Reading an antibody interface with a Xanthomonas DUF7696 protein

The target is a DUF7696 family protein from Xanthomonas, possibly just one domain of it: MTDDATEQQRRACEARHYLRQGYTDRASVTQLLARITQQLGVASATALHQEMRRQWECRAQWQQEQTR

The starting design is an antibody Fv: VH: EVQLVESGPALVKPTQTLTLTCSFSGFSLSDGDYEVSWIRQPPGKALEWLALINNILGVDYITYSSSLKTRLTISKDTSKSQVVLTMTNMDPVDTATYYCARKDILLFTAPPGFDLWGRGTLVTVSS VL: QPVLTQPPSASGTPGQRVTISCSGSSSNIGRFDVSWYQQVPGTAPKLLIYGNNKRPSGVPDRFSGSKSATSASLAISGLQSEDEADYYCAARDGSSSFSRVFGGGTKLTVL

Structure prediction before any mutation:
């Protein structure tokens, strides 16, 4: 098992975290990406955005865990 | 007004390279709100997704159909509000109507499917 | 050889309910949202259903979508002659890209 699989899980969990916090509209997502860019750079911000898109499309699978 | 318009040659000979342009107005790819895809449809047949491009934070993100990726190149010119698709080594089986379509990628609660399509441009590949 | 499988045709009479199936796999429909497109012959496709079961503004509520396991279904109730069109399901395929796969399409005939 490579670090790629572990990093993918970390990115998925991070994306779910922000989606659960309500970062789903243009203003909030834009502000989030700007902050991540400043703190961690553009590559990290684009990777987060890409993963948020992936996780949003499969949200039914993981939102049930949130809403217990 | 928000629209996309495809342009390119109506006729291409086998082995030639096809270049298609999607000209859009009423939105921008430089703001990170939208991505543009190319989708084709052979006469009387199903839709086939080809490629997409978007730009997030100044970084282009590009994906190609896995079956066609060696033949496809997609790019954008934000100053001209255009997306360009190049497809190499054209064959008669590539005869199709080619569409460009957009998708909102920043507002997650909006429809995630293709919400705006161009009218399409028919490309015939024939000797 | 579309990744998502649809019946090539369907039919119904005005006022009836018709369903169109879309079979996929765990890498697409089993994991990600399904969308549906209506294409009237000679025109570009139009988004009909997104997020498995949601309608964009302007789409009548007689169109509905559902999903179970790796299959999706489009239902059209109160069938009208204007519903005669081709219908395509679409979904994301694979976790690492934003590529879309389309079903083979279903030609709906209104008898």
């Amino acid at each position: 098992m490579t670090d790629d699989a572990t990093e993918q899980q970390r990115r998925a969990c991070e994306a779910r975290h922000y989606l659960r916090q309500g970062y789903t509209d243009r203003a909030s997502v834009t502000q989030l990406l700007a902050r991540i860019t400043q703190q961690l750079g553009v590559a990290s911000a684009t990777a987060l955005h890409q993963e948020m898109r992936r996780q949003w499309e499969c949200r039914a699978q993981w939102q049930q865990e949130q809403t217990r | 007004e928000v629209q996309l318009v495809e342009s390119g040659p109506a006729l291409v000979k086998p082995t030639q390279t096809l270049t298609l342009t999607c000209s859009f107005s009423g939105f921008s790819l430089s703001d990170g709100d939208y991505e543009v895809s190319w989708i084709r449809q052979p006469p009387g047949k199903a839709l086939e997704w080809l490629a997409l491009i978007n730009n997030i934070l100044g970084v282009d993100y590009i994906t190609y159909s896995s079956s066609l990726k060696t033949r496809l190149t997609i790019s954008k010119d934000t100053s001209k509000s255009q997306v360009v698709l190049t497809m190499t080594n054209m064959d008669p089986v590539d005869t199709a109507t080619y569409y460009c379509a957009r998708k909102d990628i920043l507002l997650f609660t909006a429809p995630p499917g293709f919400d705006l399509w161009g009218r399409g441009t028919l490309v015939t590949v024939s000797s | 050889q579309p990744v998502l499988t649809q019946p090539p045709s369907a039919s119904g009479t005005p006022g009836q309910r018709v369903t169109i199936s879309c079979s996929g796999s765990s890498s697409n429909i089993g994991r990600f949202d399904v969308s549906w497109y209506q294409q009237v012959p000679g025109t570009a496709p139009k988004l009909l259903i997104y997020g498995n079961n949601k309608r964009p503004s302007g789409v009548p509520d007689r169109f509905s979508g559902s999903k179970s396991a790796t299959s999706a279904s489009l239902a059209i109730s109160g069938l009208q002659s204007e519903d005669e069109a081709d219908y395509y399901c679409a979904a994301r395929d694979g976790s690492s890209s934003f590529s879309r796969v389309f079903g083979g399409g279903t030609k709906l005939t209104v008898l």

Numbering runs sequentially along each chain. Structures and binding effects here are model predictions, and experiments might show otherwise.

The heavy-chain CDR-H3 loop lies across a mostly helical surface, setting Phe108 among target Leu19, Thr24, Val29, Met52, Arg53 and Trp56. CDR-H2 rests near target Ala45 to Gln50, and the light chain meets target Gln50 to Gln61. This design is the current lead until a mutant beats it.

Mutant 1. Heavy-chain p.Lys103Tyr and light-chain p.Arg92Met remove positive charges near target Arg53 and Arg54, respectively; light-chain p.Gly30Glu changes a residue whose backbone hydrogen-bonds to target Gln61. The binder bearing them underperforms the current lead in prediction. Tyrosine and methionine both reach target Glu57, and the backbone bond survives. Light-chain Arg100 now sits near target Arg53, so repulsion may simply have moved.

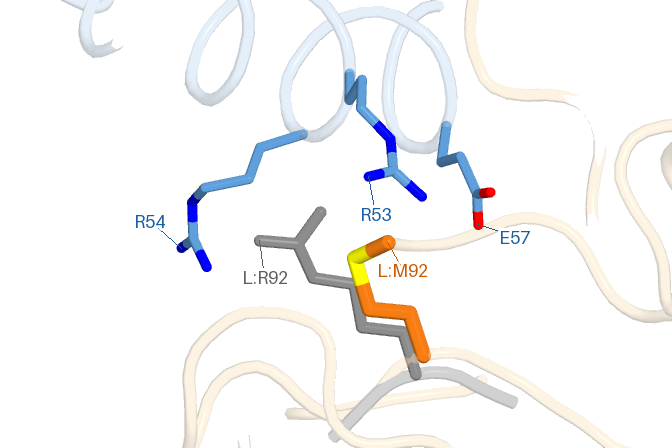
Light-chain p.Arg92Met beside target Arg53, Arg54 and Glu57, with the old side chain gray, the new one orange and target residues blue. The close-ups each come from a single predicted structure, whose polar contacts are dashed; the text follows the consensus of the predictions, so the two can differ.

Mutant 2. Heavy-chain p.Leu107Gly removes a side chain resting on target Asp25. Given this swap, the model expects diminished binding. No reliable pose emerges; glycine may sacrifice contact and loosen the loop.

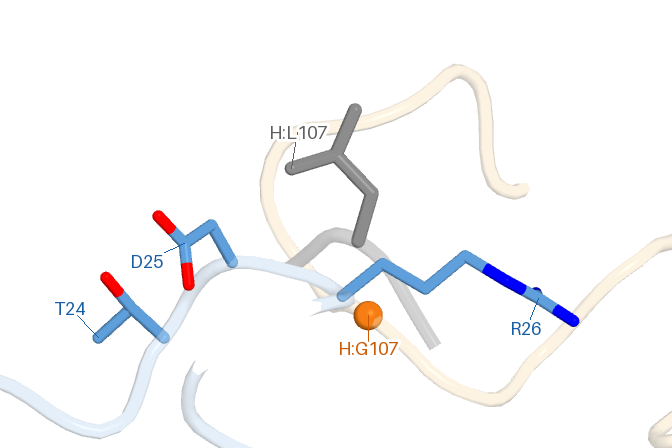
Heavy-chain p.Leu107Gly near target Thr24, Asp25 and Arg26.

Mutant 3. Heavy-chain p.Ile105Val, p.Leu106Arg and p.Thr109Gly alter contacts with target His49 and Arg53, Arg26 and Val29, and Trp56, respectively. Predicted affinity is severely compromised, and the pose is uncertain. Arginine beside target Arg26 could repel, though the shortened side chains may also contribute.

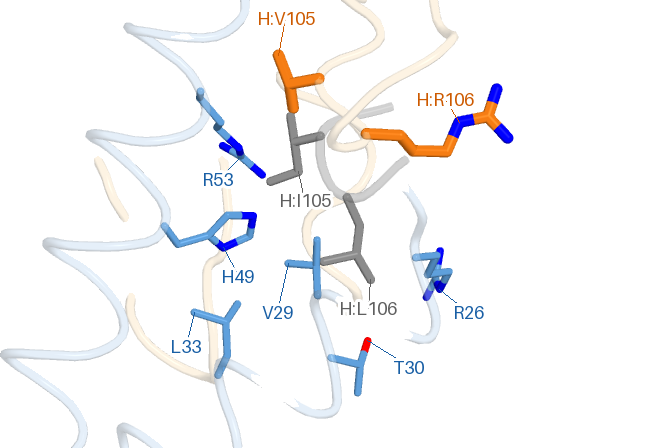
Heavy-chain p.Leu106Arg and p.Ile105Val near target Arg26, Val29, His49 and Arg53.

Mutant 4. Heavy-chain p.Leu107Tyr and p.Thr109Lys replace residues touching target Asp25 and Trp56, while light-chain p.Arg92Gln removes the charge beside target Arg54. Introduce these and you get essentially no shift in predicted binding. Tyrosine adds target Arg26, lysine adds target Thr24, and glutamine grazes target Glu57. These sites seem to have room for variation.

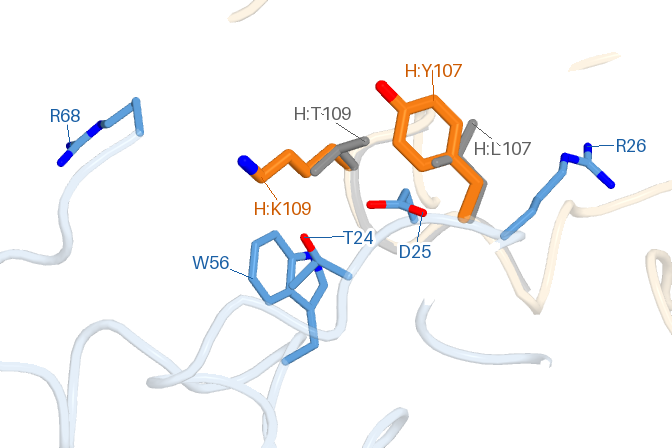
Heavy-chain p.Leu107Tyr and p.Thr109Lys near target Thr24, Asp25, Arg26 and Trp56.

Mutant 5. Heavy-chain p.Leu57Phe enlarges a residue against target Ala45 and Thr46, and heavy-chain p.Leu107Tyr again changes the neighbor of target Asp25. With these swaps, modelled affinity falls, and no dependable pose is found. Since mutant 4 accommodates the tyrosine, crowding by phenylalanine is the likelier explanation.

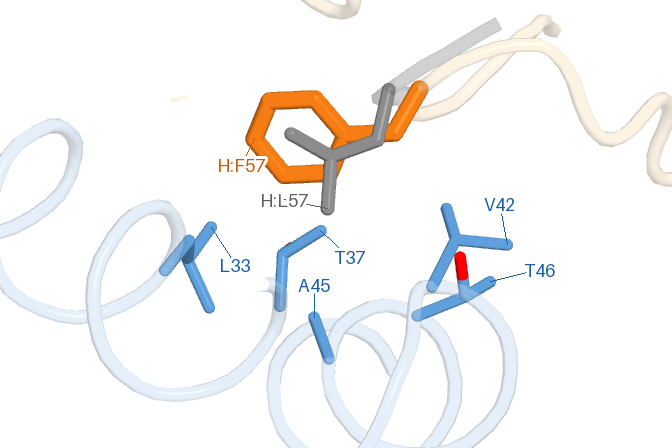
Heavy-chain p.Leu57Phe near target Leu33, Val42, Ala45 and Thr46.

Mutant 6. Heavy-chain p.Leu57Asp puts charge beside target Ala45 and Thr46. Light-chain p.Ser97Arg changes a residue without steady contact, and light-chain p.Phe98Leu removes a ring lying against target Gln50, Arg53 and Arg54. Computed against the current lead, the outcome is strongly negative. The pose is unresolved; charge against a nonpolar patch and the missing ring are both plausible causes.

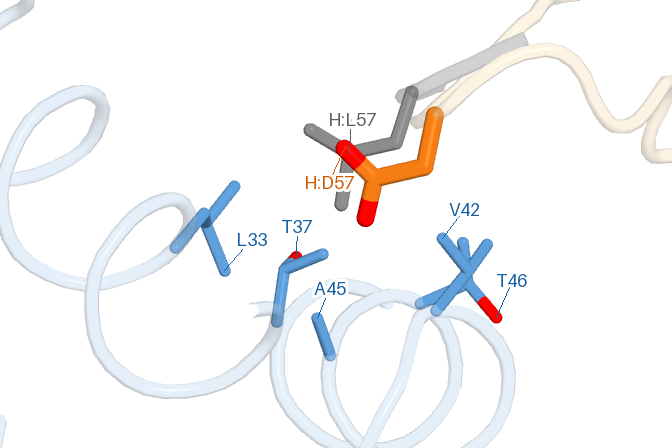
Heavy-chain p.Leu57Asp, laid onto the earlier design's pose, near target Leu33, Val42, Ala45 and Thr46.

Mutant 7. Heavy-chain p.Leu106Gln makes the contact with target Arg26 and Val29 polar. Light-chain p.Asp33Asn neutralizes a residue that touches target Glu57 and salt-bridges target Arg59, while light-chain p.Lys54Pro removes a positive charge near that arginine. This binder is predicted to fall far short of the current lead, with no settled pose. Lost nonpolar contact or a proline-distorted loop could be responsible.

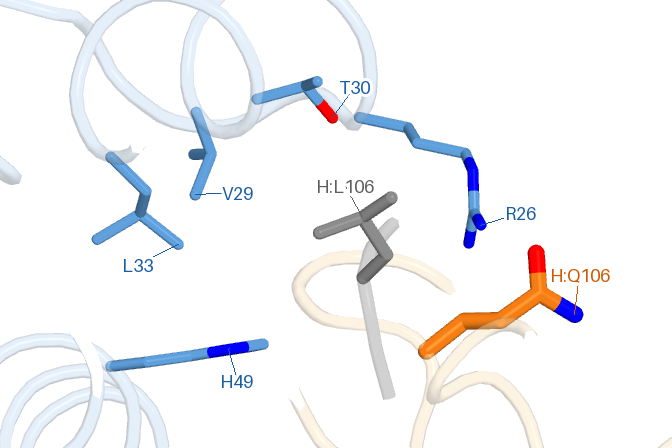
Heavy-chain p.Leu106Gln near target Arg26, Val29 and Leu33.

Mutant 8. Heavy-chain p.Tyr61Arg replaces a ring against target Gln50, and heavy-chain p.Leu106Val shortens the residue on target Arg26 and Val29. Given both, the model expects weaker binding. Valine keeps its partners, arginine hydrogen-bonds to target Thr46, and light-chain Arg92 pairs with target Glu57. The new polar bonds apparently fail to repay lost packing.

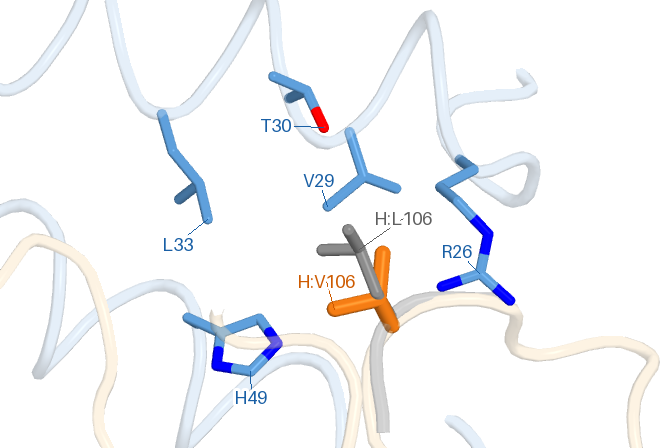
Heavy-chain p.Leu106Val near target Arg26 and Val29.

Mutant 9. Heavy-chain p.Leu57Ile reshapes the contact with target Ala45 and Thr46, alongside light-chain p.Arg92Gln by target Arg54. Predicted affinity is essentially unaltered. Isoleucine meets target Leu33, Val42 and Ala45, heavy-chain Val59 reaches target Val42, and glutamine hydrogen-bonds to target Glu57. This looks like an exchange of comparable contacts.

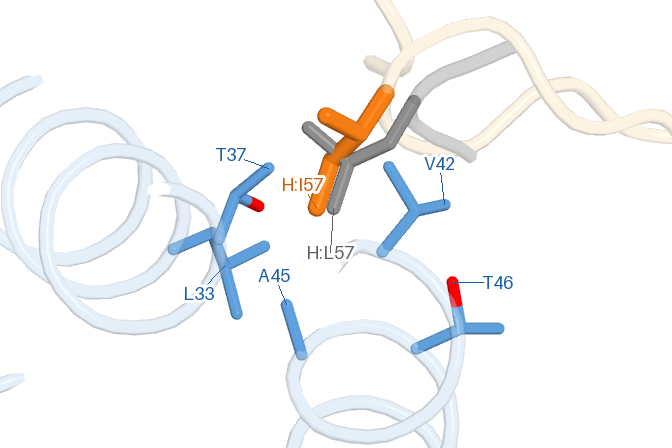
Heavy-chain p.Leu57Ile near target Leu33, Val42, Ala45 and Thr46.

Mutant 10. Heavy-chain p.Ile56Leu moves the branch point of a side chain touching target Thr46 and His49. Introduce it and you get an improvement in predicted binding, making this the current lead. Leucine keeps target His49 and trades Thr46 for Leu33. Its shape probably suits this largely nonpolar surface better.

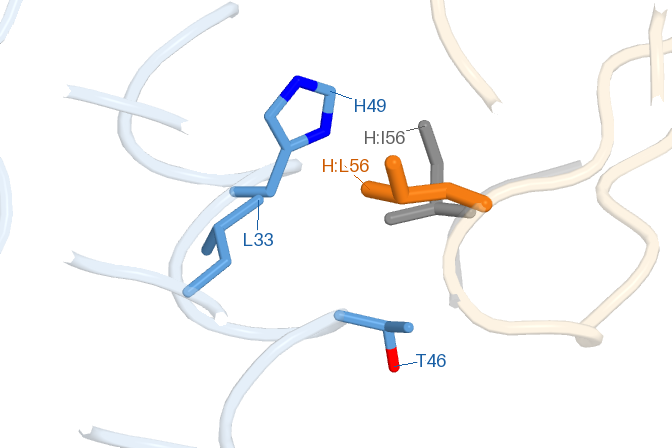
Heavy-chain p.Ile56Leu near target Leu33, Thr46 and His49.

Mutant 11. Heavy-chain p.Asp104Asn and light-chain p.Asp33Thr remove salt bridges to target Arg26 and Arg59, respectively. With these swaps, modelled affinity holds steady. Asparagine makes no lasting contact, while threonine rests on target Glu57 and preserves the backbone hydrogen bond to it. The bridges may be dispensable, or offset by small packing gains on target Arg26, Val29 and Thr46.

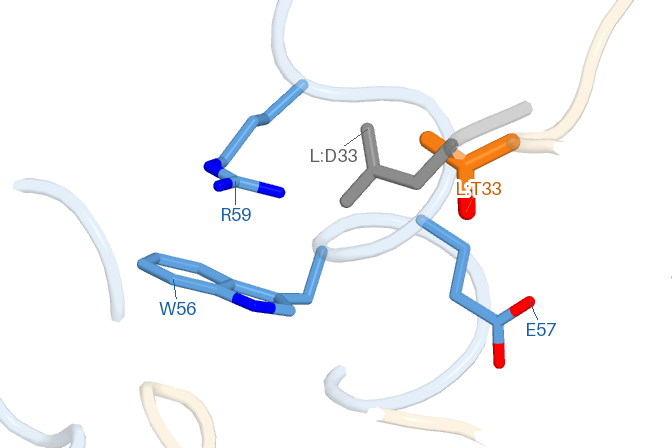
Light-chain p.Asp33Thr near target Trp56, Glu57 and Arg59.

Mutant 12. Heavy-chain p.Asp33Gly replaces a residue that now only brushes target Arg26, and heavy-chain p.Pro112Gly one without steady contact. Computed against the current lead, the outcome is positive, and both are carried forward. The heavy-chain Gly32 backbone gains a hydrogen bond to target Arg26, and heavy-chain Leu106 packs against target Val29, although CDR-H2 loses contacts with target Leu33 and Thr46. Added flexibility may let the loops settle, but neither swap can be credited alone.

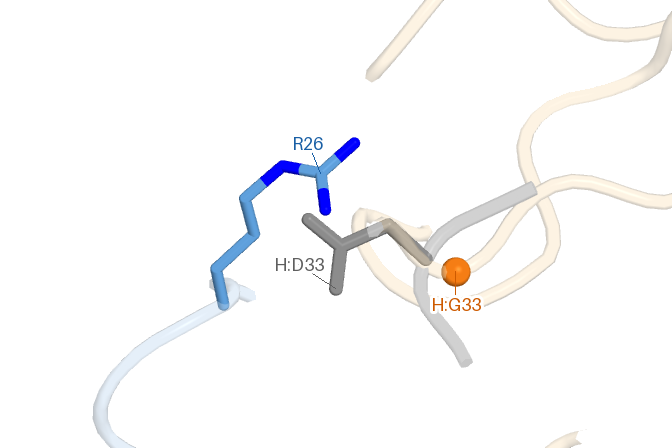
Heavy-chain p.Asp33Gly near target Arg26.

Mutant 13. Heavy-chain p.Leu56Arg and p.Thr109Glu put charges on residues touching target His49 and Trp56, respectively. The binder bearing them underperforms the current lead in prediction. Glutamate keeps its partner, while arginine leaves the histidine to hydrogen-bond with the backbone of target Leu33. Heavy-chain Leu57 changes partners and heavy-chain Gly32 loses its hydrogen bond, suggesting a disturbed fit.

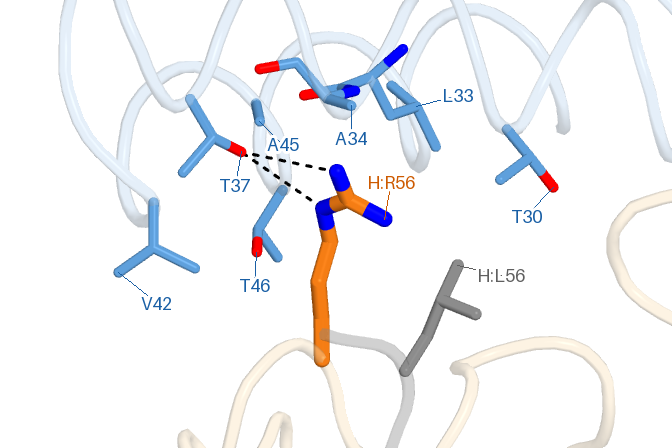
Heavy-chain p.Leu56Arg near target Leu33, Thr37, Val42 and Ala45.

Mutant 14. Heavy-chain p.Ile105Ser shrinks a residue lying against target His49 and Arg53, and light-chain p.Arg100Tyr removes a salt bridge to target Glu57. Given these, the model expects greatly diminished binding and offers no trustworthy pose. Either loss could matter, though mutant 3 also trims this isoleucine and fares similarly.

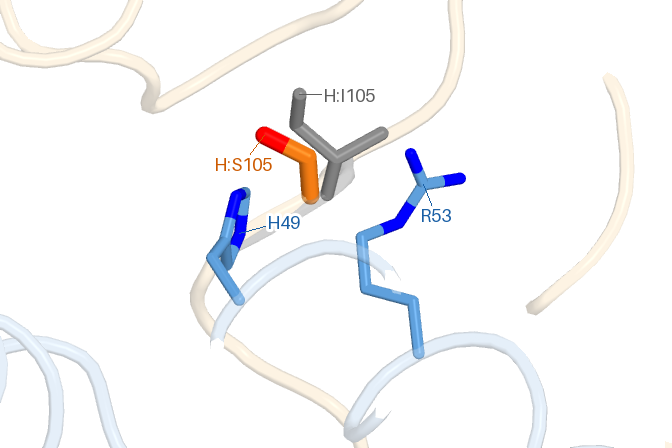
Heavy-chain p.Ile105Ser near target His49 and Arg53.

Mutant 15. Heavy-chain p.Leu57Ser and light-chain p.Phe32Thr shrink residues touching target Leu33 and Ala45, and Glu57 and Cys58, respectively. Light-chain p.Ser96Asn changes one whose backbone bonds to target Arg54. Predicted affinity is about unaltered. Serine and threonine make only glancing contacts, and light-chain Asp33 loses its backbone bond to target Glu57. Asparagine keeps its bond and adds packing on target Arg54, which may compensate.

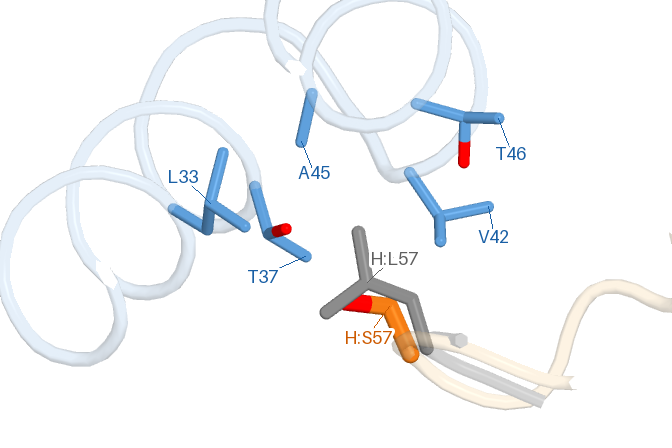
Heavy-chain p.Leu57Ser near target Leu33, Val42 and Ala45.

Mutant 16. Heavy-chain p.Leu56Asp and p.Leu107Met change contacts with target His49, and Asp25 and Arg26, respectively; heavy-chain p.Phe108Arg replaces the ring nestled among target Val29, Met52, Trp56 and their neighbors. Introduce these and you get a steep decline in predicted binding, without a credible pose. Charge in that largely nonpolar pocket is the chief suspect, though it is not tested alone.

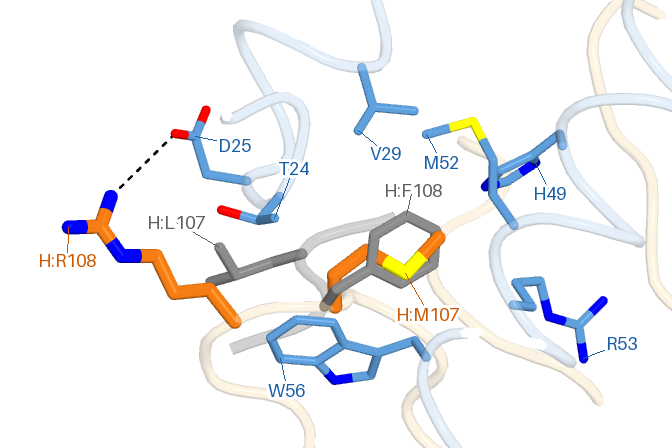
Heavy-chain p.Phe108Arg and p.Leu107Met near target Asp25, Val29, Met52, Arg53 and Trp56.

Mutant 17. Heavy-chain p.Leu107Thr changes the residue on target Asp25 and Arg26. Light-chain p.Arg31Ser replaces one skimming target Glu57, Cys58 and Gln61, and light-chain p.Arg92Ser one that salt-bridges target Glu57 but sits near Arg54. With these swaps, modelled affinity rises, and all are kept. Threonine stays on target Asp25 and hydrogen-bonds to Arg26, while both serines touch only lightly. Heavy-chain Thr109 leaves target Trp56 for a backbone bond with Thr24. The new bonds and reduced positive charge may each help.

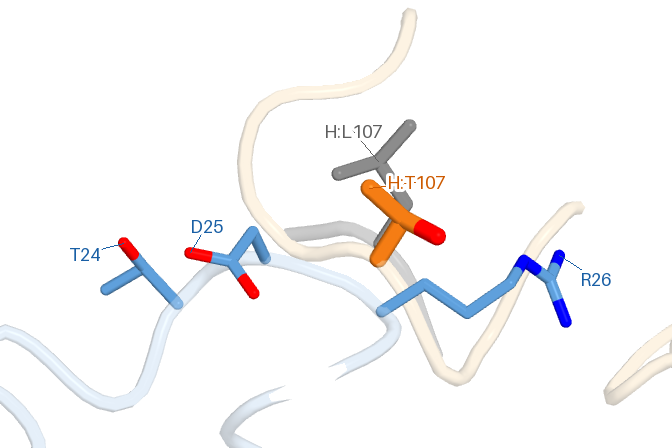
Heavy-chain p.Leu107Thr near target Thr24, Asp25 and Arg26.

Mutant 17 is the best design overall, predicted to bind far better than the start, with a confidently modelled interface. It carries heavy-chain p.Asp33Gly, p.Ile56Leu, p.Leu107Thr and p.Pro112Gly, plus light-chain p.Arg31Ser and p.Arg92Ser.

Its sequence is: VH: EVQLVESGPALVKPTQTLTLTCSFSGFSLSDGGYEVSWIRQPPGKALEWLALINNLLGVDYITYSSSLKTRLTISKDTSKSQVVLTMTNMDPVDTATYYCARKDILTFTAPGGFDLWGRGTLVTVSS VL: QPVLTQPPSASGTPGQRVTISCSGSSSNIGSFDVSWYQQVPGTAPKLLIYGNNKRPSGVPDRFSGSKSATSASLAISGLQSEDEADYYCAASDGSSSFSRVFGGGTKLTVL

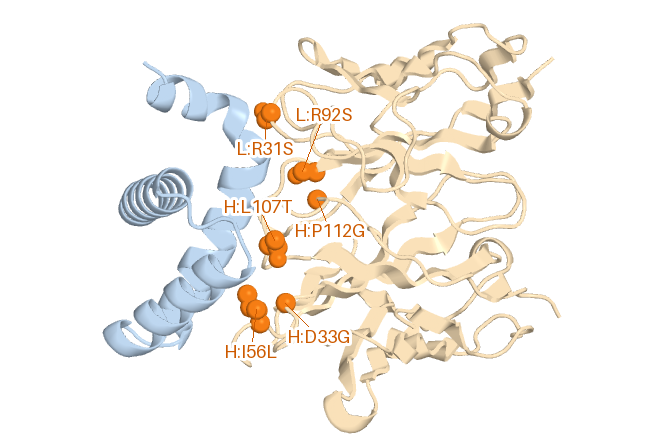
The final complex, with the target pale blue, the binder pale orange and side chains that differ from the start shown as orange spheres.

The predictions favor a nonpolar CDR-H3 core: heavy-chain Phe108 in the pocket around target Met52 and Trp56, Ile105 against target His49 and Arg53, and Leu106 against target Arg26 and Val29. They also favor keeping heavy-chain Tyr61 and light-chain Phe98 by target Gln50, and light-chain Arg100 paired with target Glu57. Evidence for all of these comes from combined swaps.

Heavy-chain position 56 prefers leucine, the only gain isolated by a single swap. Around the core, the predictions favor threonine at heavy-chain 107, glycines at heavy-chain 33 and 112, and serines at light-chain 31 and 92, facing an arginine-rich target. Heavy-chain 57 appears to accept leucine, isoleucine or serine.

They argue against glycine at heavy-chain 107 and, more tentatively, against shrinking or charging the core, placing charge at heavy-chain 56 or 57, or adding aromatic bulk at 57.